How do you grip a protein surface where greasy side chains lie among acidic and polar ones? A binder has to cover the hydrocarbon without stranding the polar groups, which give up water when they are buried. That was the problem posed by a largely helical site on our target, an Asp23/Gls24 family envelope stress response protein from Peptostreptococcaceae.

Here is the target: MENNNCGQIKISNEVVSTIAWIAALEVEGVESSQSIADKLLKNNGVKIQLEEEVVTVDIMVVVKFGFAIPDVAFKVQENVKNAVETMTGLDVSQVNIHVQGVSFKKDKEEAKKN

And here is the starting design, a 90-residue minibinder: SSERAAARILLLLGKLVKENPKYKEPVIEVLEVAARRAQSPLIRRLARAVIKAIRRSKKKFDEFMEEAYHFYKAGKFNEETVNELIEILQ

Predicted starting complex, target first:
């Protein structure tokens, strides 16, 4: 019996990836110059594996200069797992954080204070 | 908490629609999943309220979002304050 359902699941990978991306971007120290709107245009670094209500999430992030990468990565894992499980009822078995680099850019909010 | 984090995401989705109305449909898709499947009854109710707010007049939607962020920032997000938010949409 084949358990591979080709797009007939109740929850699309797109919904889960959107939640995961938002949760990651909200963690202090995660570079967020790319907006949530960019995620909705399907141009992001989130991969979802969803199988029988169990989810593996792989997220590619950039960490802001001055933040400890292990601390940021742990908070991203925690926030993503909590958000996806709470909002979808799915079981998140793994959240794998792939740190692509460190950003030296000034926060846009801080720059506007001038 | 996981409830507070989920609530924050629901409000961010509403704000995205307020600032970029063209994303209304994809955002509602996410909110509808949360409304049906969220583990917390509070989060399910809030998700339904945000969907309803998005569909109301700009004035009602803005009022809903302003008050929702106020409750969230004050750490007062609970069944009573969600009831108050829903009343705005009446």
């Amino acid at each position: 019996m084949e358990n591979n359902n080709c797009g007939q699941i109740k929850i699309s990978n797109e919904v889960v990836s959107t939640i995961a991306w938002i949760a990651a971007l909200e963690v202090e120290g995660v570079e967020s110059s790319q907006s949530i709107a960019d995620k909705l245009l399907k141009n992001n670094g989130v991969k979802i594996q969803l199988e029988e209500e169990v989810v593996t999430v792989d997220i590619m992030v950039v960490v802001k200069f001055g933040f400890a990468i292990p601390d940021v990565a742990f908070k991203v894992q925690e926030n993503v797992k909590n958000a996806v499980e709470t909002m979808t009822g799915l079981d998140v078995s793994q959240v794998n954080i792939h740190v692509q680099g460190v950003s030296f850019k000034k926060d846009k909010e801080e720059a506007k204070k001038n | 908490s996981s409830e507070r984090a989920a609530a924050r995401i629901l409000l961010l989705l509403g704000k995205l629609v307020k600032e970029n109305p063209k994303y209304k449909e994809p955002v509602i898709e996410v909110l509808e999943v949360a409304a049906r499947r969220a583990q917390s009854p509070l989060i399910r109710r809030l998700a339904r309220a945000v969907i309803k707010a998005i569909r109301r007049s700009k004035k009602k939607f803005d009022e809903f979002m302003e008050e929702a962020y106020h409750f969230y920032k004050a750490g007062k997000f609970n069944e009573e304050t969600v009831n108050e938010l829903i009343e705005i949409l009446q």

Every structure and binding change you will meet was predicted by a computational model, and none was observed in an experiment.

At the start, the binder's first two helices lay across a nonpolar stretch that included the target's V15, I19, I22 and M87, with salt bridges to the target's E26 and E53. Each mutant was made from the best design so far and compared with it.

## Around the end of helix 2

A34G+R36H+A38R gave a large predicted loss. The binder's A34 and A38 had both rested against the target's M87, with A38 adding a backbone hydrogen bond. G34 only grazed that methionine, and R38 found no lasting partner. H36 reached the target's I9, but the binder as a whole moved. Disturbing the fit around M87 may have been costly, though no single mutation could be blamed.

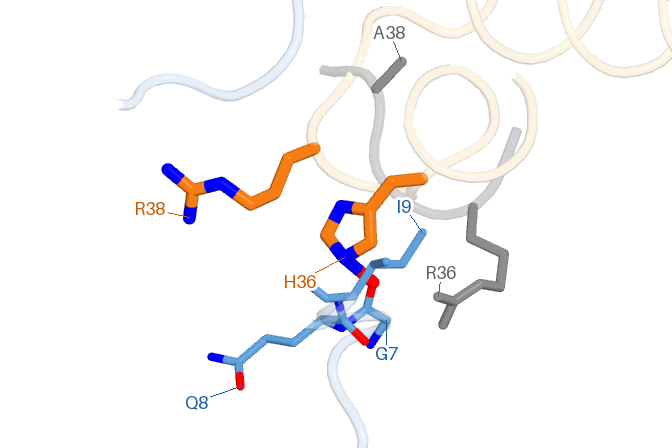
A38R and R36H near the target's G7, Q8 and I9, with the old binder laid onto the new pose; old side chains are gray, new ones orange and target residues blue. Here and below, any dashes link polar atoms that lie close in one sampled model; a bond that most other predictions lack is treated as absent in the text.

## A ring at position 6

With A6Y, computed binding went down sharply. The binder's A6, in helix 1, had set its methyl group against the target's T86 and M87. With tyrosine there, the binder could not be placed reliably, so we can only infer that the ring needed too much room.

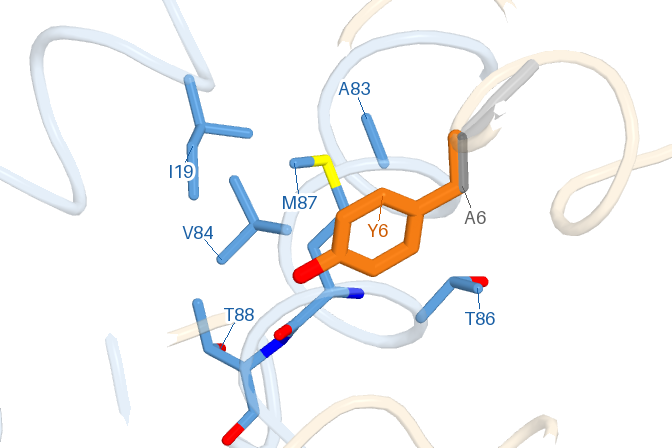
A6Y laid onto the earlier design's pose, with the target's I19, A83, V84, T86, M87 and T88.

## A charge at position 6

A6R came out far behind in the prediction. Again, alanine's contact with the target's T86 and M87 gave way to an uncertain pose. Arginine is flexible and charged, quite unlike tyrosine, so their shared bulk was the likelier problem.

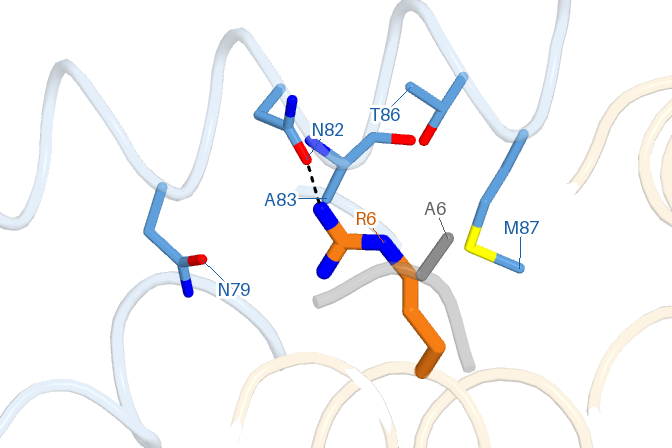
A6R with the target's N79, N82, A83, T86 and M87.

## Three aromatic substitutions

R8Y+Y23W+R36Y was computed to be strongly unfavorable. The binder's Y8 still touched the target's E26, but could not form arginine's salt bridge. In helix 2, W23 lost the hold that tyrosine had on the target's A37 and L40, while Y36 met the target's I9. Either loss might have mattered.

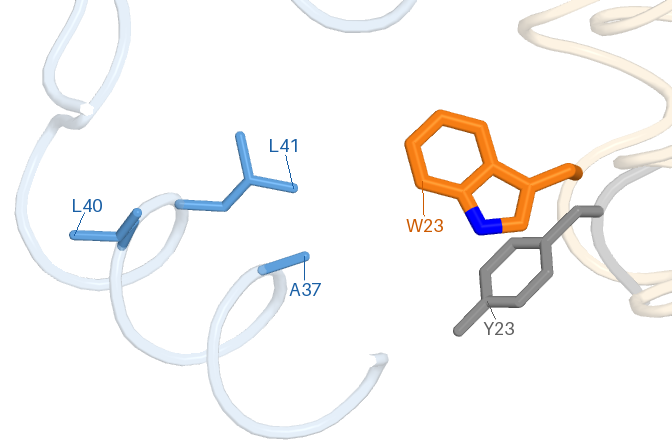
Y23W with the target's A37, L40 and L41.

## The hydroxyl at position 23

Y23F brought a predicted gain. The binder's phenylalanine kept tyrosine's contacts with the target's A37 and L40 and added L41. Those neighbors are all nonpolar, so a ring without a hydroxyl probably suited them better. Some helix 1 contacts loosened, but this became the best design so far, and F23 was carried forward.

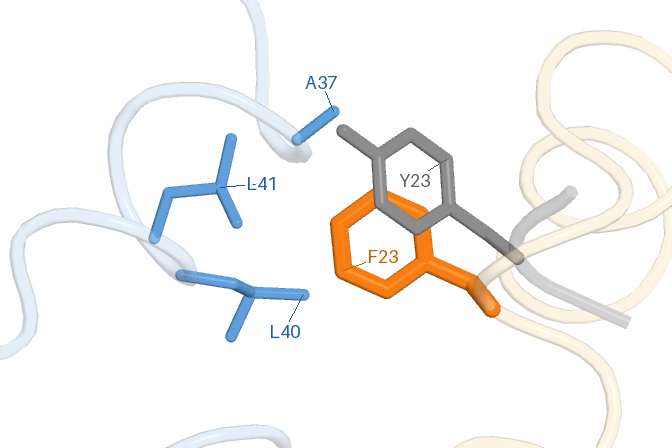
Y23F with the target's A37, L40 and L41.

## An amide at position 36

R36N left computed binding about level. The binder's arginine, late in helix 2, had no consistent partner, and asparagine touched the target's I9. That new contact apparently added little, and R36 stayed.

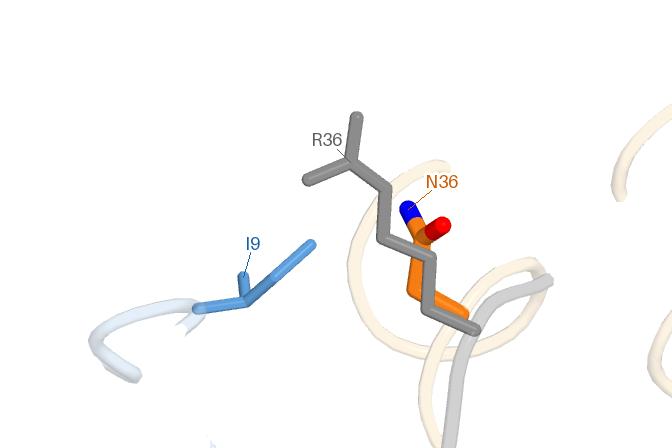
R36N with the target's I9.

## The loop between the helices

N20A made no real difference in the prediction. The binder's N20 had only brushed the target's A37, and alanine let even that go, suggesting that little depended on this side chain. The mutation was not kept.

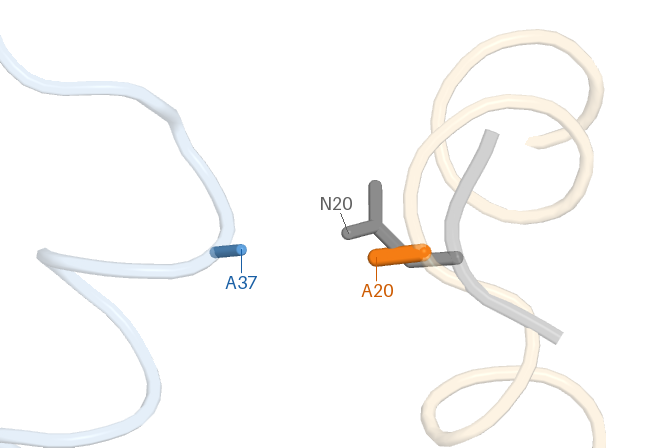
N20A with the target's A37.

## A ring at position 9

For I9Y, computed binding went down. The binder's I9, in helix 1, had nestled among the target's I22, A83 and M87. Tyrosine kept A83 and M87 and hydrogen-bonded to the target's N79 and N82, but left I22. The binder's Q39 also lost its backbone hydrogen bond to the target's T86. The new polar bonds seemingly did not repay what was given up.

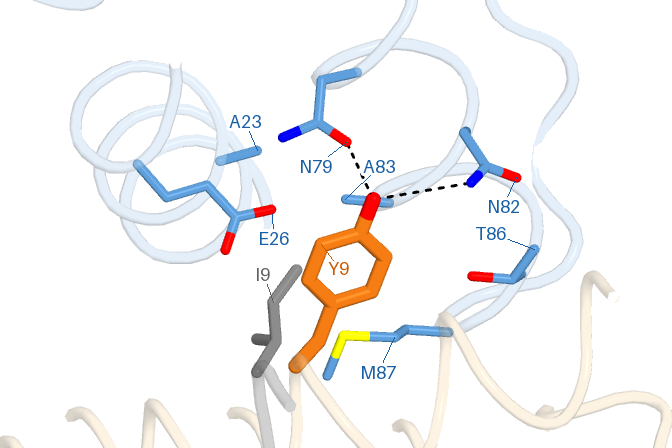
I9Y with the target's A23, E26, N79, N82, A83, T86 and M87.

## Two glycines and a lysine

L12G+A34K+A38G produced a heavy predicted loss. The binder's L12 had leaned on the target's E26, while A34 and A38 bordered the target's M87. The mutant had no dependable pose from which to read contacts. Glycine can destabilize a helix and lysine could have crowded M87, but both explanations remained guesses.

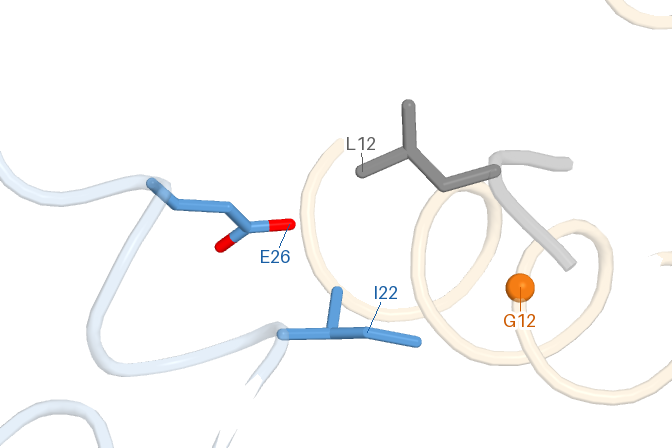
L12G with the target's I22 and E26.

## Positions 13, 22 and 34

L13I+K22E+A34G fell well behind in the prediction. Like leucine, the binder's I13 touched the target's I22. The binder's E22 dropped lysine's faint contact with the target's L41, and G34, like alanine, hardly met the target's M87. The binder's I9 lost that methionine. These modest changes did not explain so large an effect, although isoleucine and glycine both favor helices less than the residues they replaced.

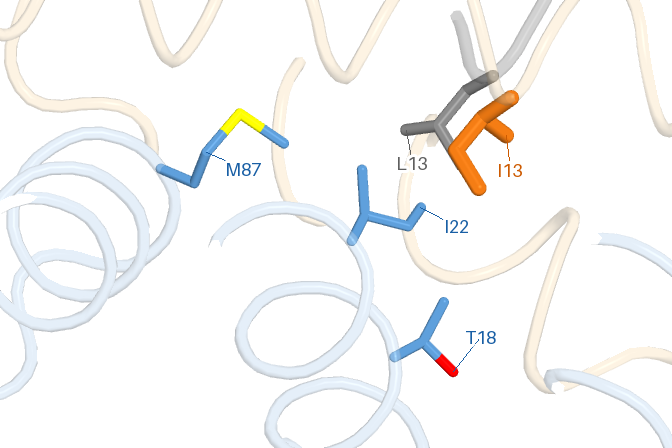
L13I with the target's T18, I22 and M87.

## A shorter branch at position 9

I9V was computed to be roughly neutral. The binder's valine kept the target's I22 and M87, and exchanged A83 for I19 and A23. This hydrophobic patch seemed to accept a smaller aliphatic group, but with no advantage, isoleucine stayed.

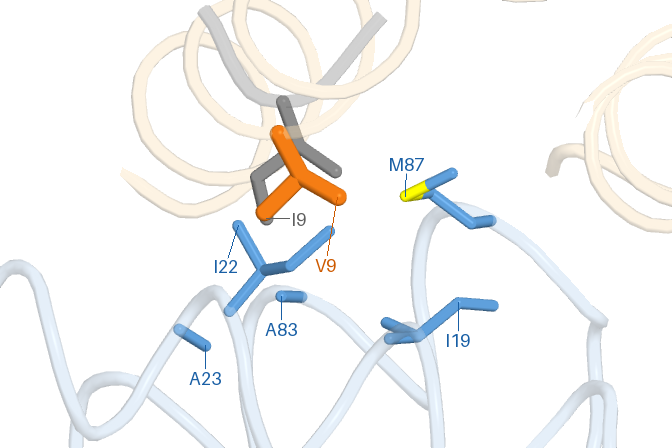
I9V with the target's I19, I22, A23, A83 and M87.

## Along helix 1

A5H+L13M+L16R sent computed binding steeply down. Where alanine had made no lasting contact, the binder's H5 hydrogen-bonded to the target's E26, N79 and N82. M13 extended leucine's contact with the target's I22 to I19 and M87. But R16 gave up leucine's contact with the target's A37, and the binder's F23 came away from the target's A37, L40 and L41. Losing that patch may have outweighed everything gained.

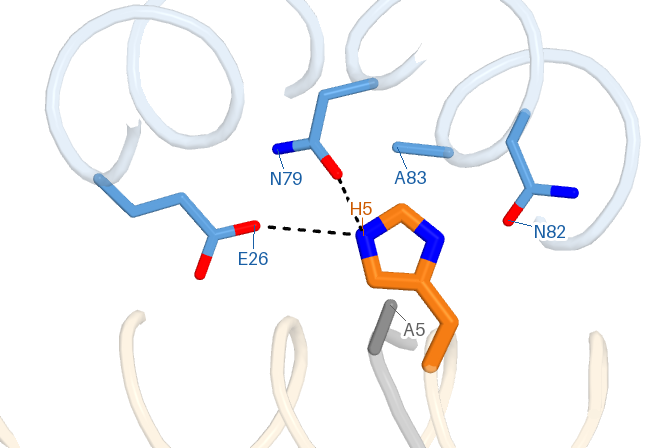
A5H with the target's E26, N79, N82 and A83.

## A flexible chain at position 9

With I9M, the prediction hardly moved. The binder's methionine held the target's I22 and M87, trading A83 for A23, and was not carried forward. Isoleucine, valine and methionine all preserved the nonpolar contact with I22 that tyrosine had lost, which may be why they fared alike.

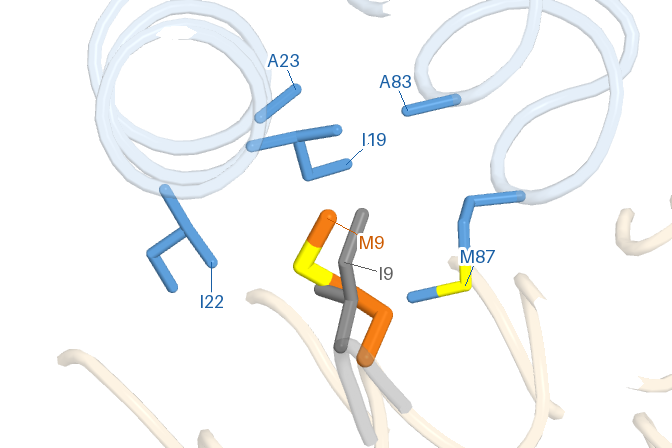
I9M with the target's I19, I22, A23, A83 and M87.

## A ring at position 30

V30Y meant a large predicted loss. The binder's V30, midway along helix 2, had fitted against the target's V15, T18 and I19. Tyrosine kept V15 but reached toward the target's I11 and M87, hydrogen-bonding to the M87 backbone. The binder shifted, pulling its I9 from the target's I22 and its F23 from the target's A37. The ring was probably too large for the original fit.

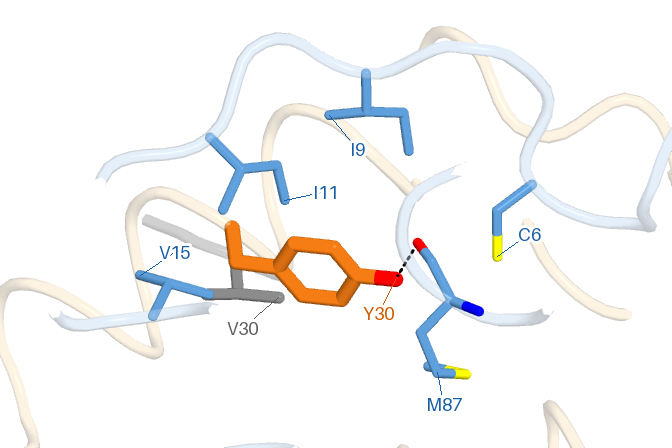
V30Y with the target's C6, I9, I11, V15 and M87, the old binder laid onto the new pose.

## A small polar group at position 10

L10S was computed to be highly unfavorable. The binder's L10, in helix 1, had lain against the target's M87, which serine scarcely reached. A short, polar side chain offers methionine little hydrophobic cover, and the binder's own core may also have missed the leucine.

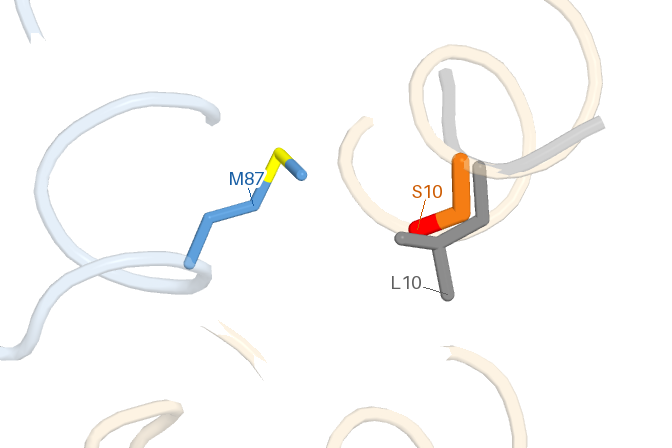
L10S with the target's M87.

## Positions 20, 29 and 30

N20D+E29R+V30L finished far behind in the prediction. The binder's E29 had hydrogen-bonded to the target's S12 and touched V15, and arginine did neither. L30 kept the target's T18 and I19 but also lost V15, while D20 shed only a marginal contact with the target's A37. A weaker hold around V15 was a plausible cause, but the mutations' shares were unknown.

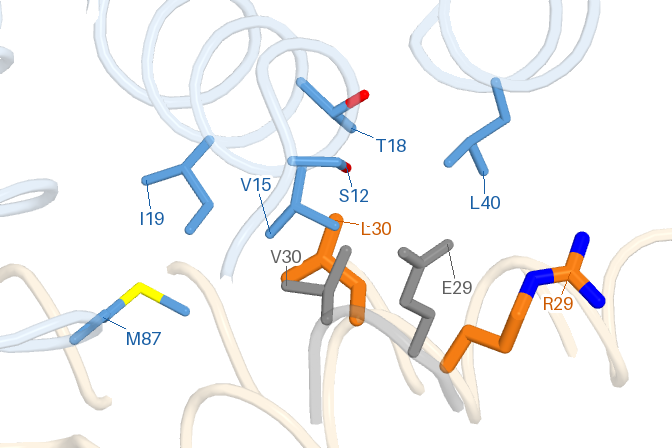
V30L and E29R with the target's S12, V15, T18, I19, L40 and M87.

## A branch at position 6

With A6V, computed binding dropped a long way. In the best design so far, the binder's A6 only skimmed the target's T86 and M87. Valine touched both more fully, so the contacts alone did not explain the loss. Still, tyrosine, arginine and valine had all lost to alanine, suggesting a tight limit on size.

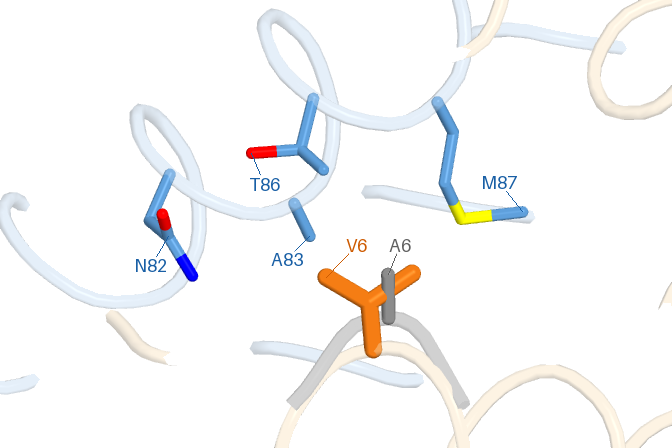
A6V with the target's N82, A83, T86 and M87.

## Positions 16, 26 and 39

L16A+P26L+Q39R came out ahead in the prediction. The binder's A16 touched the target's I36, where leucine had touched A37. L26 reached the target's E14, which proline had not, and may have steadied helix 2.

In the loop after that helix, the binder's R39 kept glutamine's backbone hydrogen bond to the target's T86. It added salt bridges to the target's E85 and D91, and hydrogen bonds to the backbone of E85, G89 and L90. Arginine's positive, hydrogen-donating tip suits such an oxygen-rich corner, but no mutant tested it alone. All three mutations were carried forward in the best design so far.

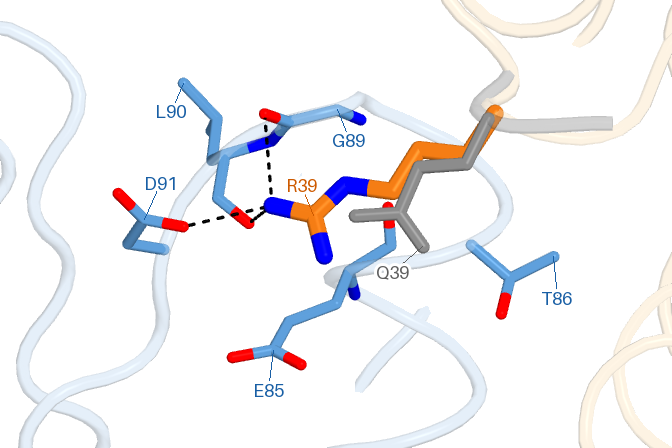
Q39R with the target's E85, T86, G89, L90 and D91.

## A charge in helix 4

Y72D yielded neither a clear predicted gain nor a loss. Neither tyrosine nor aspartate at this binder position engaged the target, which probably explains the indifference. Y72 stayed.

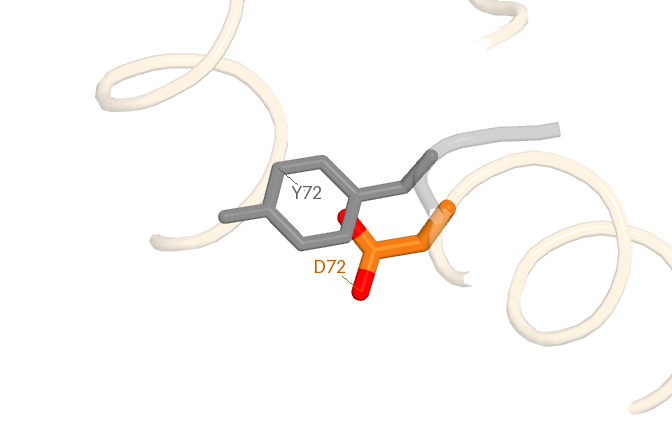
Y72D, with no target residue close enough to be drawn.

## What this target wanted

The best design overall carried L16A+Y23F+P26L+Q39R, and came out far ahead of the start in the prediction, with a confidently modelled interface.

Here is its sequence: SSERAAARILLLLGKAVKENPKFKELVIEVLEVAARRARSPLIRRLARAVIKAIRRSKKKFDEFMEEAYHFYKAGKFNEETVNELIEILQ

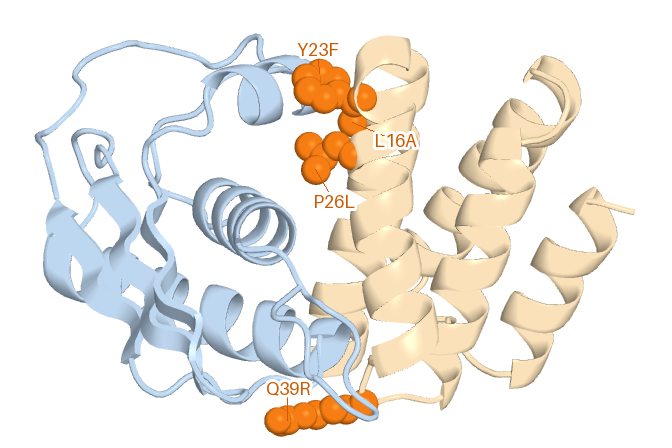
The whole final complex, with the target pale blue, the binder pale orange and side chains that differ from the start as orange spheres.

The predictions favored a closely fitted nonpolar center. Around the target's I22 and M87, that meant alanine at binder position 6, an aliphatic side chain at 9 and leucine at 10. Along helix 2, they favored valine at 30 against the target's V15, T18 and I19, and phenylalanine at 23 against the target's A37, L40 and L41.

Around that center, the favored design paired the binder's R8 with the target's E26, R37 with the target's E53, E29 with the target's S12, and R39 with the target's E85 and D91. It also had alanine at binder positions 16, 34 and 38 and leucine at 26. None of these was tested alone, so the case for each was less direct.

The predictions argued against enlarging binder position 6, putting tyrosine at 9 or 30, or replacing the leucine at 10 with serine, while the substitutions tried alone at 20, 36 and 72 mattered little. New hydrogen bonds brought no predicted gain when they came at the expense of the nonpolar fit.